Interviewer: The site on this bacterial MmcQ/YjbR family DNA-binding protein mixes exposed aromatic and aliphatic side chains with lysines and arginines. How does a 91-residue minibinder cover greasy surface while accommodating charge?

Target: HPFGEGWDVYRVKDKVFCLLSHPETNPQRVPMVIVKALPEEGARLRERYAEITPGYHMNKVHWNSIVSGPGITPELLKDLITDSYLAV

Starting binder: MSERIRRIARRFRRLSRRKRKRFLKRLVEAAKRAGPGDARDLLELKDAIAAEDFEPDDEDDEVFALLIKYGAGAGLSEEELERILREVEAE

Modelled complex:
């Protein structure tokens, strides 16, 4: 799978709020979602969930990467994407 | 991360805000034109730049997203990255 083609960028009001990757285009080798959050909320998420790390190749203060894992329910993922959508 | 990439990142940080945005846009254009190749240098440079920006605006986020989309497989050498920087510095 060619690099560059494995990333989708999502916008609302011409502002990026979410990036999605194929496994082969990220260092985790699993599907990755990158979303925006307030710095303090992002820090709390990273402390609680091993699956959440500073944003891959984005501003690491506001952006967080989420990979699949036992701590990441569909409901949590949906909430984090929605929060990012509403924050921009 | 190579010493050359660290030096390019330090020089980027000394650019005016206008020139920093120009450099990033030129990186996106170079990534779009580059053939497939080793993207490690480009992505390391972008990470070094992103780590220093605590107050990015929406335009910065857009450019970083485009660098991920087009740069993740782009063969850009350190020489090319430095050449782009020198061109921007001279403007």
């Amino acid at each position: 799978h060619p690099f560059g083609e494995g990333w989708d960028v999502y916008r609302v009001k011409d502002k990026v709020f979410c990036l999605l990757s194929h496994p082969e285009t990220n260092p985790q080798r699993v599907p990755m979602v990158i979303v925006k959050a307030l710095p303090e909320e992002g820090a709390r998420l990273r402390e609680r969930y091993a699956e959440i790390t500073p944003g891959y190749h984005m501003n690491k203060v506001h952006w967080n990467s989420i990979v699949s894992g036992p701590g990441i329910t569909p409901e949590l993922l949906k909430d984090l994407i929605t929060d990012s959508y509403l924050a921009v | 991360m190579s010493e050359r990439i660290r030096r390019i990142a330090r020089r980027f940080r000394r650019l005016s805000r206008r020139k920093r945005k120009r450099f990033l846009k030129r990186l996106v254009e170079a990534a779009k034109r580059a053939g497939p190749g080793d993207a490690r240098d480009l992505l390391e440079l972008k990470d070094a730049i992103a780590a220093e920006d605590f107050e990015p605006d929406d335009e910065d986020d857009e450019v970083f997203a485009l660098l991920i989309k087009y740069g993740a497989g782009a063969g850009l050498s350190e020489e090319e990255l430095e050449r782009i920087l020198r061109e921007v510095e001279a403007e």

Designer: Every structure and outcome here is computed, not measured. Initially, the binder's helix 3 meets the target's H57, while helix 4 lies across target residues W7, V9, V16, L19 and M58.

Interviewer: Evaluate the binder change D61Q: better, worse or equivalent?

Designer: Predicted worse. In helix 4, D61 forms a salt bridge with the target's K36 and hydrogen-bonds to its W63. Glutamine lacks the charge, a plausible cause, though this design cannot be placed reliably.

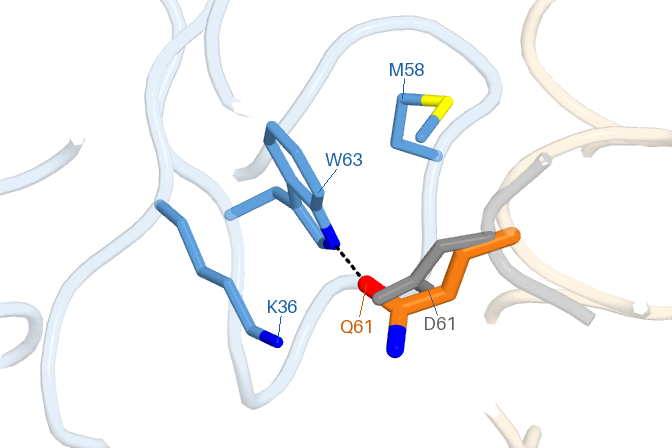
D61Q near target K36, M58 and W63, with the old side chain gray, the new orange and target residues blue. Each close-up shows one of several predicted models, with close polar atoms joined by dashes; the text goes by what most predictions agree on, which may be fewer bonds.

Interviewer: Should I expect A9V+K46L+I68L to leave binding intact?

Designer: Expect a large improvement; this becomes the parent. Position 9, in helix 1, makes no lasting contact. L46, in helix 3, loses lysine's hydrogen bond to the target's H57 backbone. L68, in helix 4, trades target L19 and M58 for Y56, keeping W7 and H57. No single change can take the credit.

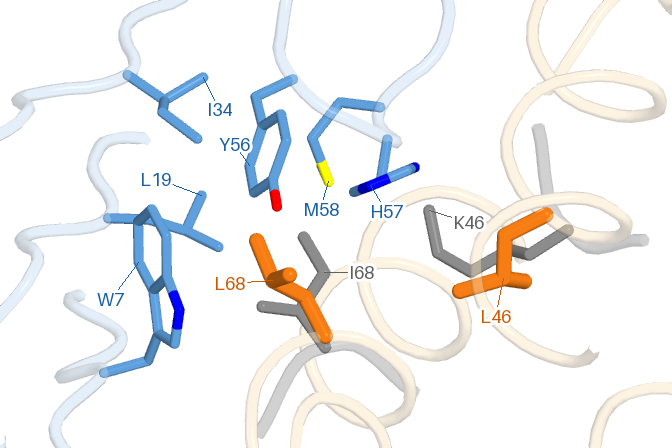
I68L and K46L with target W7, L19, Y56, H57 and M58.

Interviewer: Could K69G tighten the hold?

Designer: No, the predicted hold is looser. K69, in helix 4, hydrogen-bonds to the target's backbone at G4 and W7 and rests against its V9. Glycine only grazes G4 and W7, so the missing side chain probably matters.

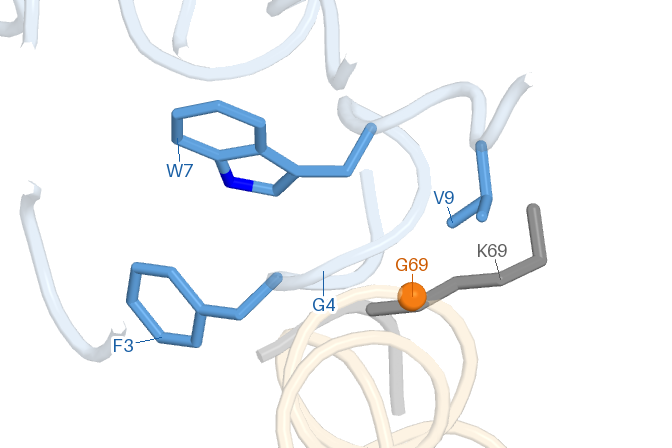
K69G with target G4, W7 and V9.

Interviewer: Say whether A65Y raises binding.

Designer: It doesn't; predicted binding falls sharply. A65, in helix 4, nestles among the target's V9, V16, L19 and M58. Tyrosine probably cannot fit, although no dependable arrangement emerges to confirm that.

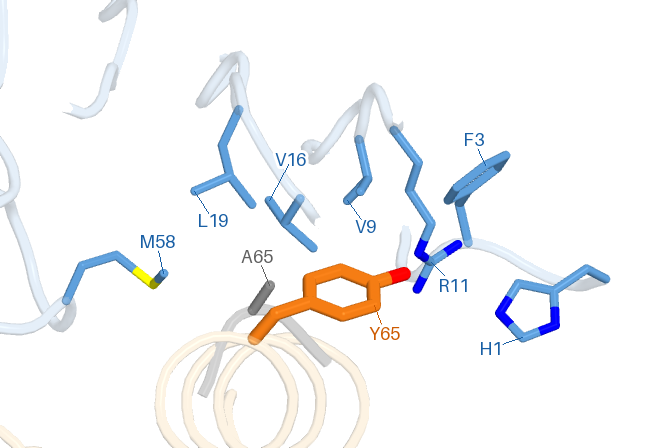
A65Y with target V9, V16, L19 and M58.

Interviewer: Does D58E+K69A+R86E tend to improve or spoil binding?

Designer: It tends to spoil it, by prediction. In helix 4, E58 keeps the salt bridge to target K15 but loses the one to K36. A69 gives up lysine's hydrogen bonds, as glycine did. Position 86, in helix 5, stays off the interface. The individual effects are inseparable.

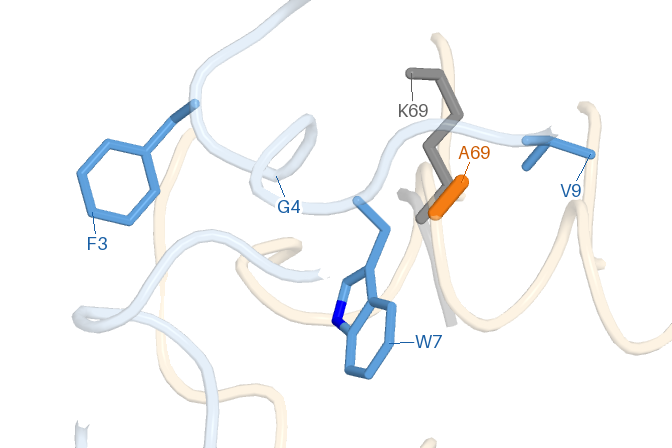
K69A with target G4, W7 and V9.

Interviewer: State how E62D alters the interaction.

Designer: The modelled interaction is about the same, so the parent stays. The shorter acid in helix 4 loses contact with target V16 but still pairs with R11, suggesting that charge matters more than length.

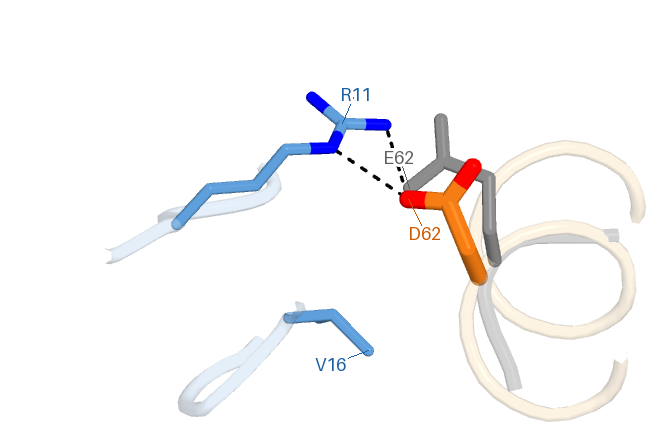
E62D with target R11 and V16.

Interviewer: Evaluate L43F: better, worse or equivalent?

Designer: Predicted better, and it is the new parent. This helix 3 position still lies against the target's H57, though a backbone hydrogen bond disappears. An aromatic face may suit histidine's ring. Elsewhere, binder K69 settles against target W7, while binder D47 no longer presses against H57.

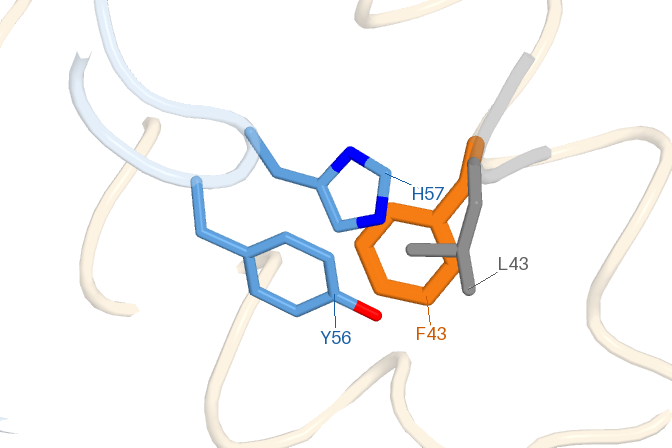
L43F with target Y56 and H57.

Interviewer: Should I expect F43L+L68Q+K69F to change binding?

Designer: Yes, much for the worse in the prediction. It removes the ring beside target H57, puts a polar amide where leucine met target W7 and Y56, and discards lysine's hydrogen-bonding group. Any could hurt, and the placement is too uncertain to say which.

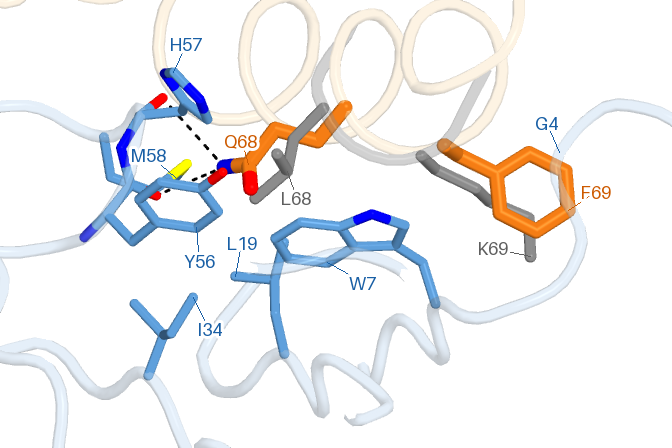
L68Q and K69F with target G4, W7, Y56 and H57.

Interviewer: Could A72E give a tighter hold?

Designer: Yes, a tighter predicted hold, and it is carried forward. In the loop after helix 4, alanine merely brushes target F3. Glutamate reaches the target's R29 for a salt bridge and hydrogen-bonds to W7 and N26, apparently supplying a partner for unused polar groups.

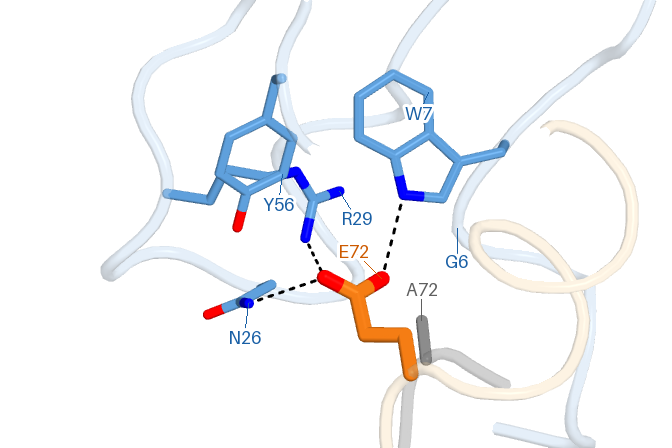
A72E with target W7, N26 and R29.

Interviewer: Say whether D58P+L68V+E72A raises binding.

Designer: It doesn't; it lowers predicted binding. P58 still touches target K15 but cannot form salt bridges. V68 exchanges target Y56 for L19. A72 surrenders the polar contacts just gained, making it a likely contributor.

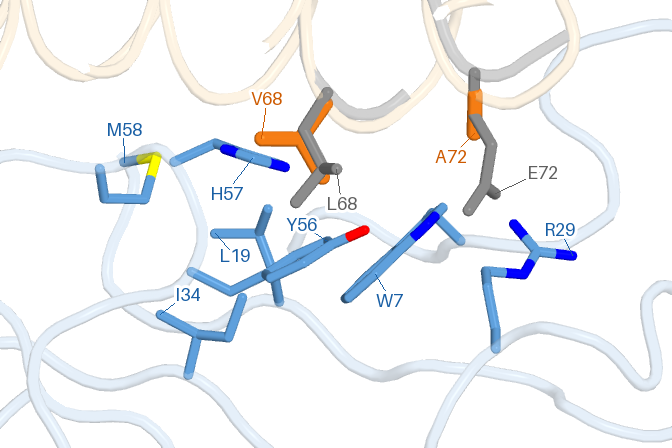
L68V and E72A with target W7, L19, R29 and Y56.

Interviewer: Does F43L+A50E+E72I tend to improve or spoil binding?

Designer: It is predicted to spoil it badly. The binder shifts, and none of these positions keeps a lasting contact. The ring against target H57 and the acid against R29 both go, while helix 3's A50, previously skimming target M58, N59 and K60, becomes larger and charged.

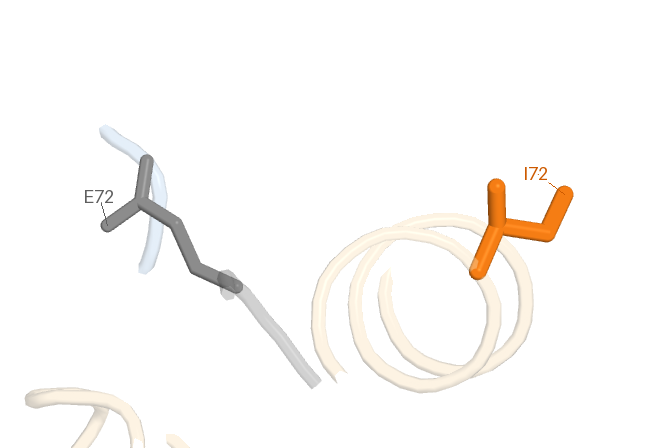
E72I, with the old binder overlaid on the new pose and no target residue near enough to draw.

Interviewer: State how L68V alone alters the interaction.

Designer: It leaves the modelled interaction essentially unaltered, and the parent keeps leucine. Valine retains target W7 and Y56 and swaps H57 for L19. This hydrophobic patch seems to accept either shape.

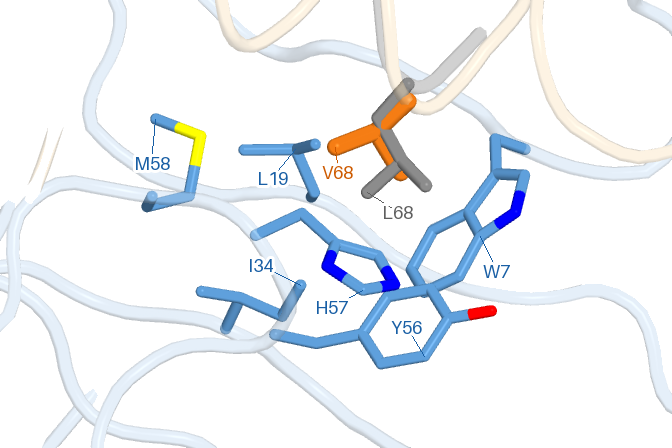
L68V with target W7, L19, Y56 and H57.

Interviewer: Evaluate E62Q: better, worse or equivalent?

Designer: Predicted far worse. Glutamine abandons target R11 for the D14 backbone and K15. The binder shifts, pulling its A65 off target L19 and M58, and its L68 off Y56. Since aspartate was tolerated, the negative charge probably holds helix 4 in register.

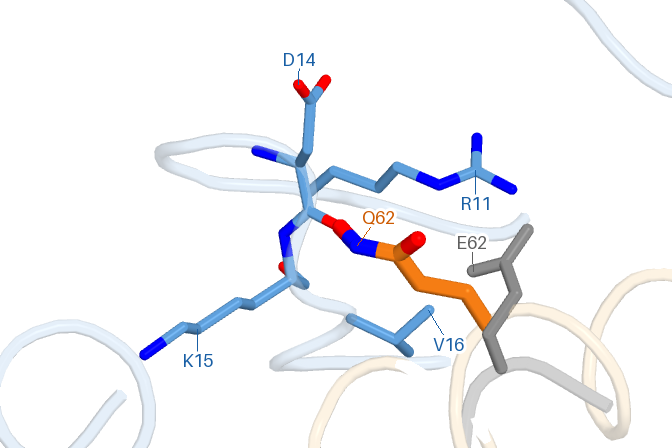
E62Q with target R11, D14, K15 and V16.

Interviewer: Should I expect E72K to leave binding intact?

Designer: No, expect a large drop. Lysine finds a hydrogen bond to target Y56 but loses glutamate's links to W7, N26 and R29, and binder K69 no longer rests against W7. A positive charge near the arginine is probably repelled.

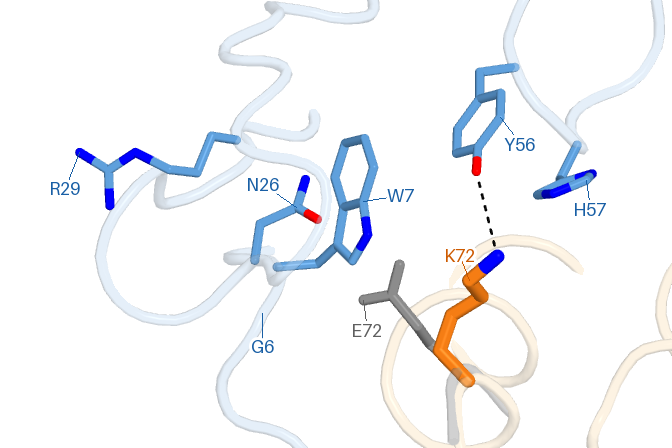
E72K with target W7, N26, R29 and Y56.

Interviewer: Could F64Y+K69L+A74E tighten the hold?

Designer: No, the predicted hold is much looser. In helix 4, Y64 meets target M58 as phenylalanine did. L69 still covers target G4, W7 and V9, but without the hydrogen bonds. Loop position 74 loses its faint contact with target F3, and binder A65 parts from V9 and L19. The blame cannot be apportioned.

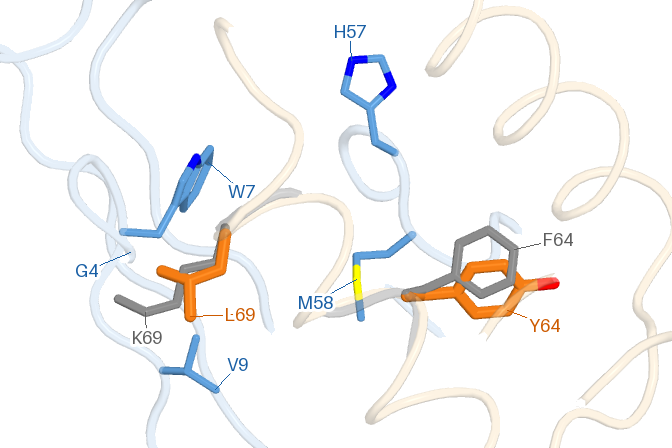
K69L and F64Y with target G4, W7, V9 and M58.

Interviewer: Say whether A50H+E52I+E72H raises binding.

Designer: It doesn't; computed binding is lower. H50 gains a hydrogen bond to the target's H57 backbone and contacts M58 and N59. Loop position 52 stays clear of the target. H72 only skims target R29, and losing the acid's contacts may outweigh any gain.

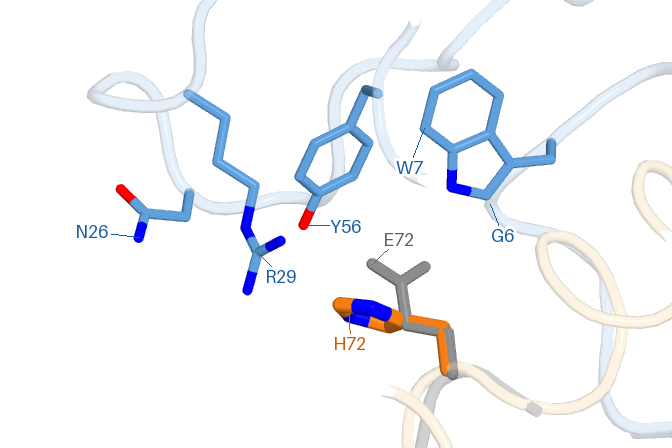
E72H with target W7, N26 and R29.

Interviewer: Does F43W+D58P+L68V tend to improve or spoil binding?

Designer: It is predicted to improve it, and becomes the parent. W43 offers target H57 a broader ring. P58 keeps touching target K15 without salt bridges, and proline often suits a helix's start. V68 reaches target W7, L19, Y56, H57 and M58, and binder A50 now meets K60. D58P+L68V fared worse when combined with E72A, which points toward position 72 or 43 for the difference, but tryptophan's effect is not isolated.

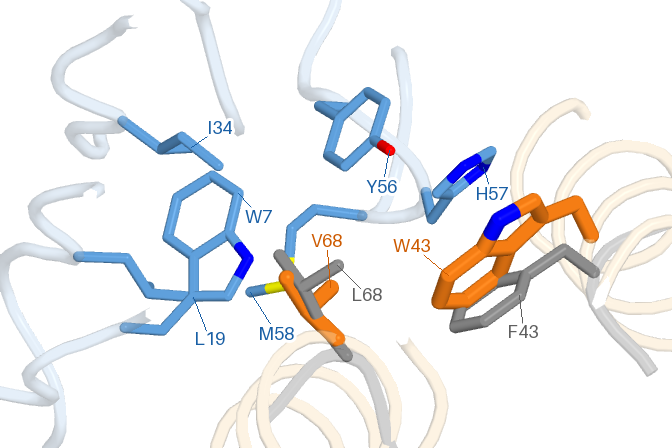
L68V and F43W with target W7, L19, Y56, H57 and M58.

Interviewer: Which design is best overall?

Designer: That last one, predicted to bind far better than the start, with a confidently modelled interface. It carries A9V+L43W+K46L+D58P+I68V+A72E.

Final binder: MSERIRRIVRRFRRLSRRKRKRFLKRLVEAAKRAGPGDARDLWELLDAIAAEDFEPDPEDDEVFALLVKYGEGAGLSEEELERILREVEAE

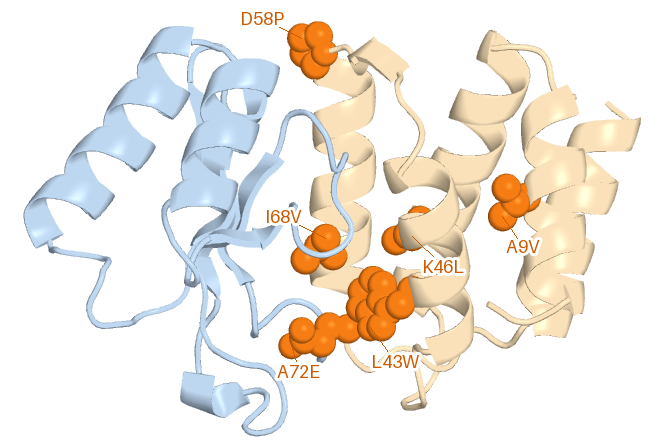
The final complex, with the target pale blue, the binder pale orange and side chains that differ from the start as orange spheres.

Interviewer: What does this target want from a binder?

Designer: The predictions favor a compact hydrophobic center ringed by well-placed charges. Binder position 65 should stay small, 68 accepts leucine or valine, and 43 does well with an aromatic ring against target H57. Acids belong at binder positions 61, 62 and 72, facing target K36, R11 and R29 respectively, whereas the acid at 58 appears dispensable. Lysine at 69 is favored for reaching the target's backbone at G4 and W7. Avoid a bulky ring at 65, neutralizing 61 or 62, stripping the lysine from 69, and placing a positive charge at 72.